Stepwise swaps in a nanobody against a MoaD family protein

Target, a MoaD family protein from Methanosarcinales: MVIVKFFSTLRNITEVREAIIEQEGSVYDILNALLSNYGDLKEAIFDEKGDIYINILLNGRNIEYLNGPATMVSQHDTLYLFPPIAGG

Starting nanobody, numbered sequentially rather than by an antibody scheme: QVQLQESGGGLVQAGGSLRLSCAASGSVESIEYAGWYRQAPGKLRELVAAIDDDGNTNYADSVKGRFTISRDNAKNTVYLQMNSLKAEDTAVYYCNAIIEYHGILGNYWGQGTQVTVSS

In silico complex, binder last:
Amino acid sequence: MVIVKFFSTLRNITEVREAIIEQEGSVYDILNALLSNYGDLKEAIFDEKGDIYINILLNGRNIEYLNGPATMVSQHDTLYLFPPIAGG
Amino acid sequence: QVQLQESGGGLVQAGGSLRLSCAASGSVESIEYAGWYRQAPGKLRELVAAIDDDGNTNYADSVKGRFTISRDNAKNTVYLQMNSLKAEDTAVYYCNAIIEYHGILGNYWGQGTQVTVSS
């Protein structure tokens, strides 16, 4: 099972700190699975073109340094979802 | 404004131990995520260890069982205990943290601290 952790404004939308997704797949697949229970996340995660615009870490590594949204996620993995981060 | 200050690096014999510290100062309400990265000359920067706001950890395969990441929220400090050091652990070690202050997240890096393991 994949653990998805929500931070900042994303946590405010979900009203939970984390969710469990009982499937494997790409980051994109996991994010779409979340929308079944957290439909209000759609506009917070995806832009008008359907592209991901939030910051996502897989087990601590930013997916930009992996395969981006196509990065494969397995059971026991943790995704960290942050809104766009200012500064640093 | 947040500054991350690493300390604890240095020269150590193979098989020895070092403890790195990363202290966050400034506008810090919570450290949501922190990690240690390292970069050896001519190599890409790689994640060594990470710890989240609930204390869950993740480690690179190359350091599992030898390194331990921990945090002290009262001191806004993240630690990396490095045991059974090998020459291949020689690198500059960087602290990275995602820190919240008044609902705003920032992503911060320290300046790096050199760890050199001699045989």

Every structure here was modelled, and every binding outcome is a prediction drawn from those models rather than a measurement.

Step 1. With I98T in CDR3, the binder was likely looser than the parent sequence. Isoleucine had rested against the target's F82 and I85, whereas the threonine variant could not be placed reliably on the target. A smaller, more polar side chain probably covered this hydrophobic patch poorly, and I98 stayed.

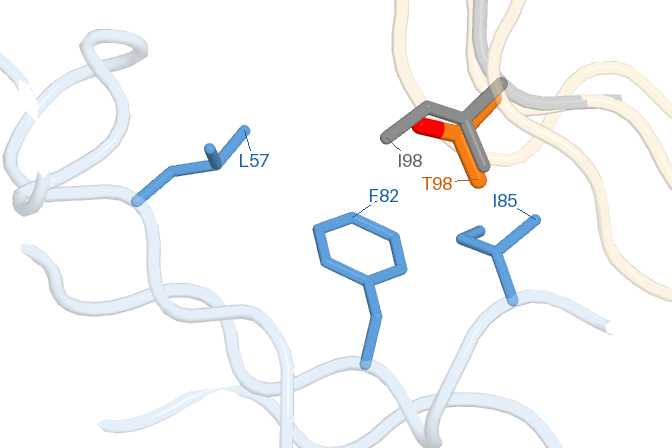
I98T near target L57, F82 and I85, with the old side chain gray, the new one orange and target residues blue. Here and below, any dashes link polar atoms that lie close in one sampled model; the description keeps to bonds found in a majority of the models.

Step 2. The D53S swap in CDR2 weakened the predicted grip. Aspartate had formed salt bridges with the target's K5, R11 and R17 and leaned on its F7, while serine only grazed F7 and R17. This basic patch appeared to need a negative charge, which a hydroxyl could not supply. D53 was kept.

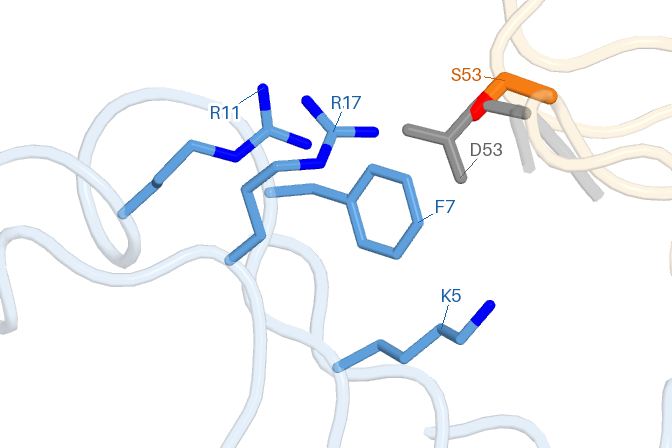
D53S with target K5, F7, R11 and R17.

Step 3. Introducing L105I in CDR3 lowered predicted binding. Leucine had touched the target's S8, F82, P83 and I85 and made a backbone hydrogen bond with its A86. Isoleucine retained only S8 and F82, and binder I98 lost target I85 as well. The two side chains are isomers, so shape was the likely issue: branching closer to the backbone may have spoiled the fit. Leucine remained.

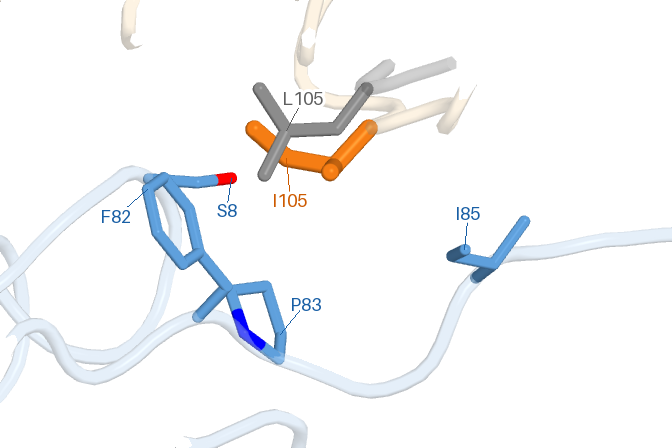
L105I with target S8, F82, P83 and I85.

Step 4. Combining N56D and N58F in CDR2 with L105Y and N107S in CDR3 gave a binder likely far looser than the parent sequence, and it was dropped. Binder N58 had lain against target N59 and L105 had occupied its hydrophobic site, while N56 and N107 made only glancing contact. The variant had no dependable docking position. Tyrosine may have crowded the leucine site, but no single swap could be blamed.

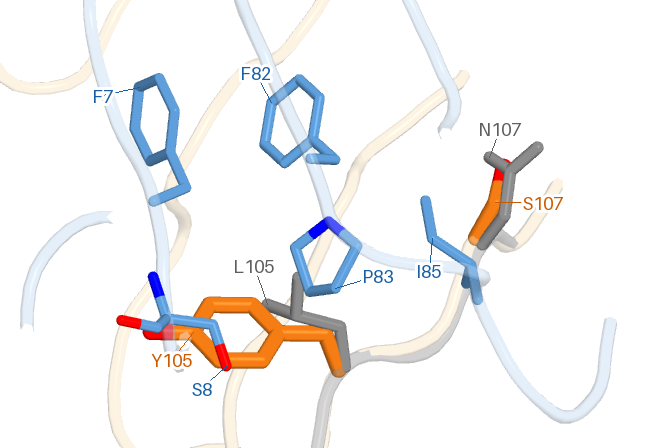
L105Y and N107S laid onto the earlier design's pose, with target F7, S8, F82, P83 and I85.

Step 5. The Y33F swap in CDR1 tightened the modelled grip. Tyrosine had sat against the target's L57, G60 and Y80 and hydrogen-bonded to the G60 backbone. Phenylalanine gave up that bond but kept the packing. On this largely nonpolar surface, the bond may not have repaid the cost of stripping water from the hydroxyl. F33 entered the parent sequence.

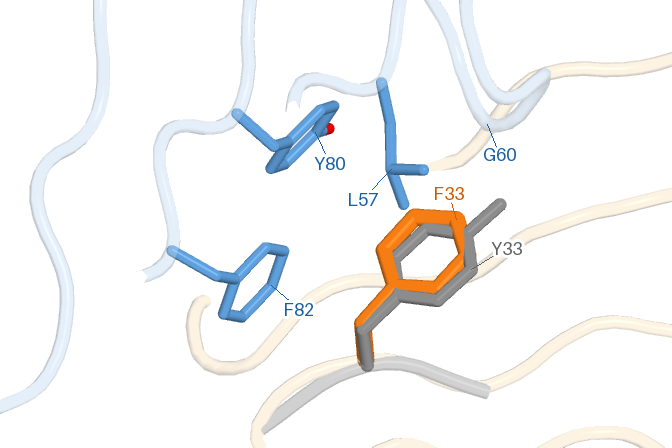
Y33F with target L57, G60, Y80 and F82.

Step 6. Introducing G106Y in CDR3 raised predicted binding. Glycine had made no lasting contact, whereas tyrosine lay against A86 in the target's C-terminal tail. Elsewhere, binder F33 reached target F82, and a hydrogen bond to target Y80 passed from binder D52 to N58, although D53 and L105 each lost some packing. The added surface against the tail plausibly helped, and replacing glycine may also have steadied the loop. Y106 was carried forward.

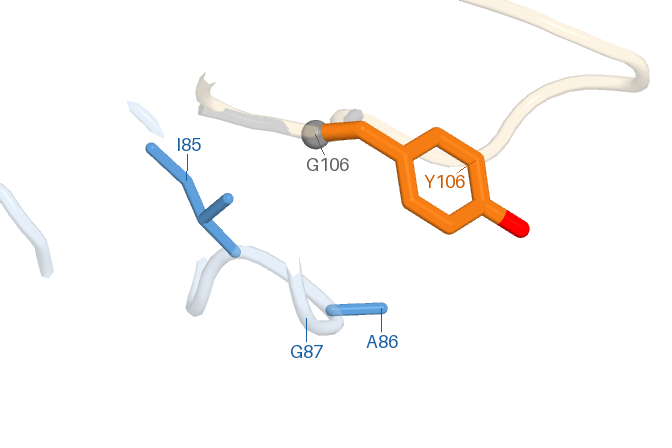
G106Y with target I85, A86 and G87.

Step 7. With N56D alone, the binder was likely tighter than the parent sequence. Asparagine had only brushed the target's K5 and E18. Aspartate settled against K5 in a salt bridge, while binder D54 lost its own bridge to that lysine. The new pairing apparently outweighed this loss and the like charge of nearby target E18. D56 was adopted, showing that a useful swap had been hidden in the combination of step 4.

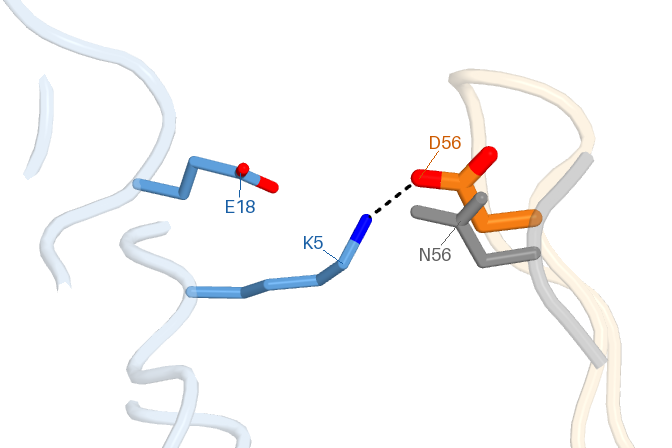
N56D with target K5 and E18.

Step 8. Together, D52K in CDR2 and L105Y, Y106F and Y108F in CDR3 left the predicted grip far looser. Binder D52 had paired with target K5, and the CDR3 residues had lined the target's tail, with Y108 against G88. The variant yielded no trustworthy arrangement and was discarded. A lysine facing K5 would be expected to repel it, and L105Y was again present, but their effects could not be separated from the others.

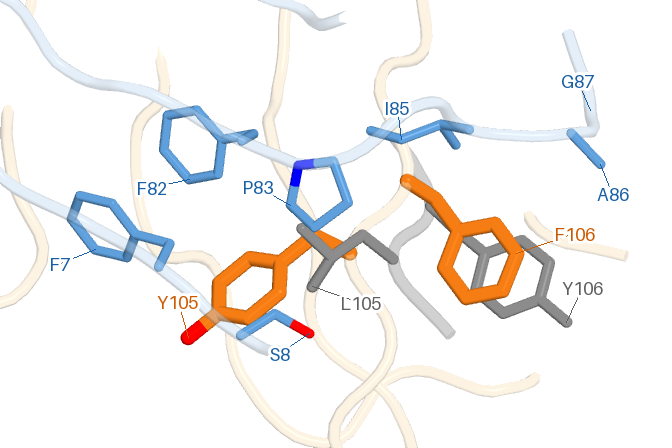
L105Y and Y106F with target F7, S8, F82, P83, I85, A86 and G87.

Step 9. Introducing E32D in CDR1 left predicted binding about the same. Glutamate had skimmed the target's F7 and R11, and the shorter aspartate sat more firmly against F7. Binder F33 and N107 also picked up target G60 and I85, respectively. These extra contacts brought no clear benefit, so the parent sequence stood.

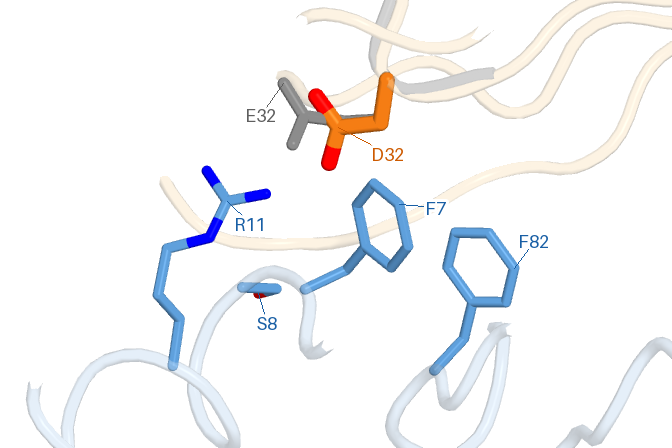
E32D with target F7, S8, R11 and F82.

Step 10. With I98Y, the binder was likely on par with the parent sequence. Tyrosine kept isoleucine's contacts with the target's F82 and I85 and extended to its L57, while binder L105 regained target I85. Read alongside step 1, this suggested that the position needed enough hydrophobic bulk but gained little from more. Isoleucine stayed.

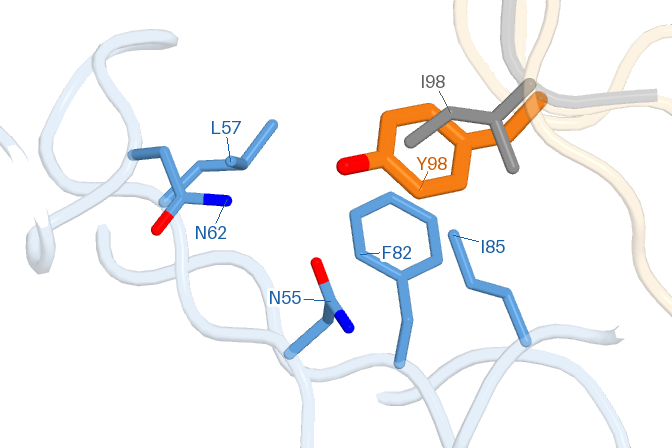
I98Y with target N55, L57, N62, F82 and I85.

Step 11. The Y106H swap made the modelled grip much looser. Histidine still lay against the target's A86, just as tyrosine had, so the contacts did not explain the drop. Its smaller, more polar ring may have suited the tail less well. Y106 was retained.

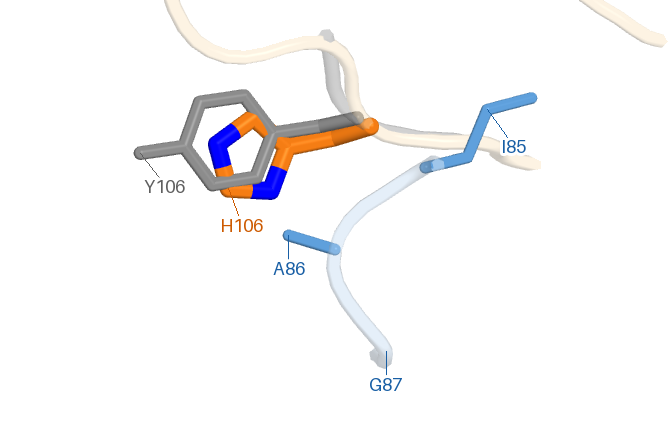
Y106H with target I85, A86 and G87.

Step 12. Introducing F33M in CDR1, D56Y in CDR2, and E100V and Y106D in CDR3 sharply lowered predicted binding. The nanobody docked differently. M33 met target F7 instead of L57, Y80 and F82, and Y56 met target R17 in place of the K5 salt bridge. V100 reached target I85, and D106 moved from target A86 to Y65. Giving up several earlier gains at once probably undermined the original arrangement, and the set was rejected.

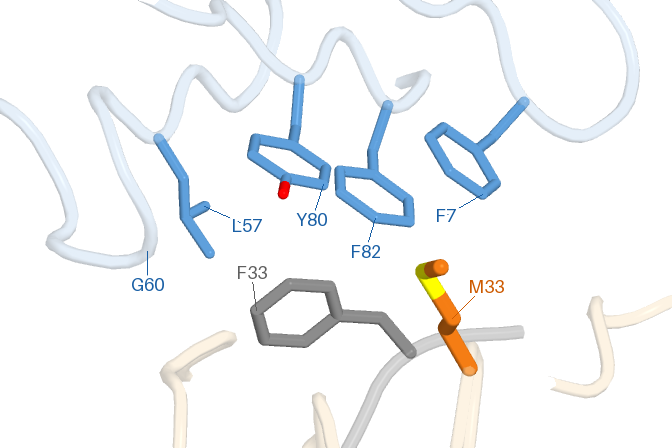
F33M with target F7, L57, G60, Y80 and F82.

Step 13. With V28I and E32D in CDR1 plus I104F and N107Q in CDR3, the binder was likely tighter than the parent sequence. F104 pressed against target A86, which isoleucine had only grazed, and Q107 formed a backbone hydrogen bond with target G87. Target I85 exchanged contact with binder I98 for L105. Position 28 made no steady contact, and E32D alone had been neutral, so a closer hold on the tail was the plausible explanation, though neither CDR3 swap was tested alone. All four were carried forward.

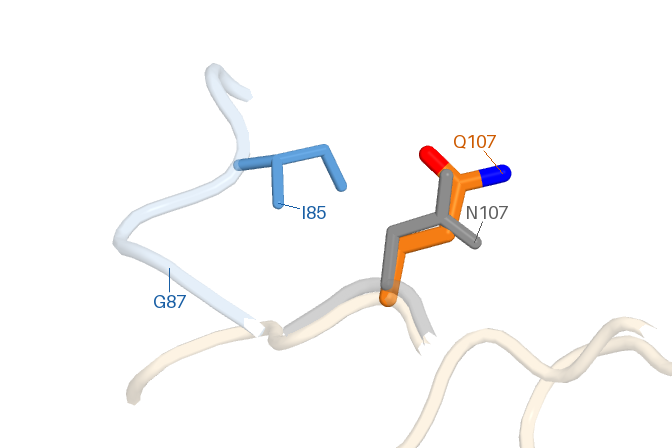
N107Q with target I85 and G87.

Step 14. The reversal F33Y loosened the predicted grip. Both rings touched the target's L57, Y80 and F82, and binder Y106 even gained target G88. The hydroxyl did not recover its earlier bond to target G60, however. As in step 5, this surface seemed to prefer a purely nonpolar ring, and F33 stayed.

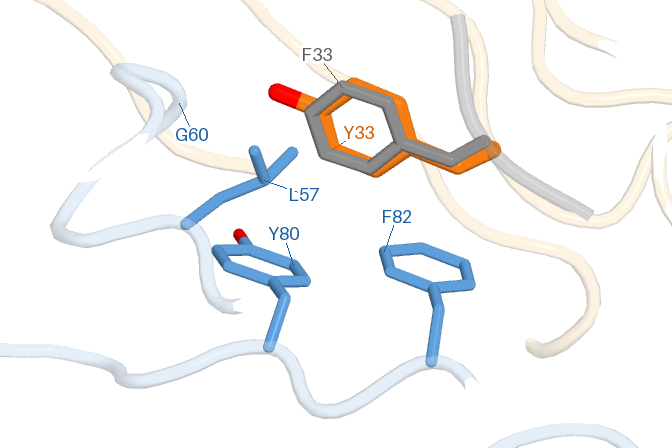
F33Y with target L57, G60, Y80 and F82.

Step 15. Introducing Y106S lowered predicted binding. Tyrosine had covered the target's A86 and G87, while serine made only faint contact with I85 and A86. Binder I98 regained target I85, but F104 and Y108 lost their packing on the tail and Q107 lost its backbone bond. Tyrosine thus appeared to support the neighbouring stretch of CDR3, and it was kept.

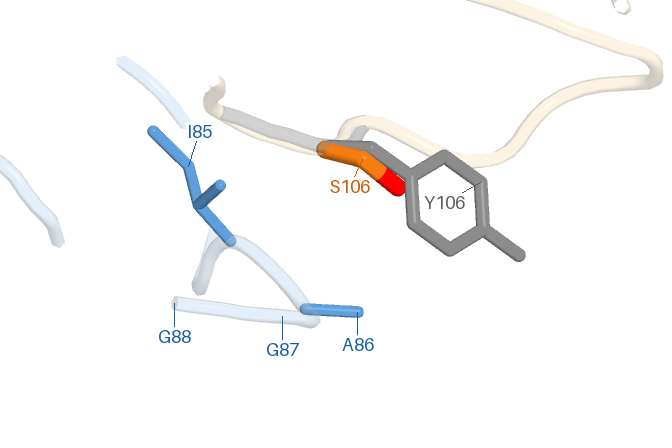
Y106S with target I85, A86, G87 and G88.

Step 16. With F33W, D53N, G103L and L105Y, spread across all three CDRs, the binder was likely far looser than the parent sequence. No convincing complex emerged. The swaps removed the charge facing target R11 and R17, enlarged the well-seated binder residues F33 and L105, and replaced a glycine that had no steady contact. Any of these could have contributed, and none was kept.

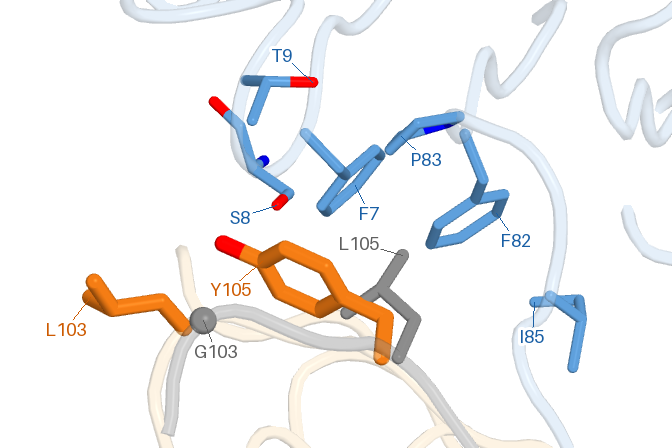
L105Y and G103L laid onto the earlier design's pose, with target F7, S8, T9, F82, P83 and I85.

The best design was the one from step 13, carrying V28I, E32D, Y33F, N56D, I104F, G106Y and N107Q. It had a confidently modelled interface and was predicted to bind far better than the start.

Final sequence: QVQLQESGGGLVQAGGSLRLSCAASGSIESIDFAGWYRQAPGKLRELVAAIDDDGDTNYADSVKGRFTISRDNAKNTVYLQMNSLKAEDTAVYYCNAIIEYHGFLYQYWGQGTQVTVSS

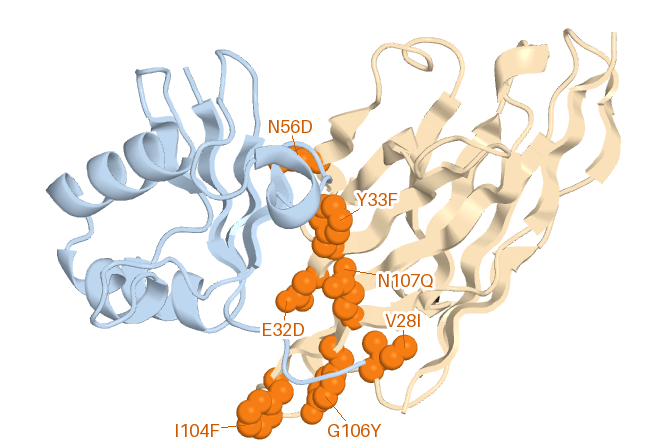
The whole final complex, with the target pale blue, the binder pale orange and side chains that differ from the start as orange spheres.

The predictions favored an acidic CDR2 facing the target's basic patch, with binder D52 and D56 pairing with K5, D53 with R11 and R17, and D54 with R17. Over the target's L57, Y80 and F82, they favored phenylalanine at binder position 33, beside a sizeable hydrophobic residue at 98. Framework residues Y37 and L47 met the target's loop around G60, though neither was varied.

Along the target's tail, the models favored leucine at binder position 105 and tyrosine at 106, flanked by aromatic F104 and Y108 and secured by backbone hydrogen bonds to target A86 and G87. They disfavored losing the charge at binder position 53, restoring the hydroxyl at 33, isoleucine at 105, and smaller polar residues at 98 or 106. Tyrosine at 105 and lysine at 52 were also suspect, but appeared only alongside other swaps.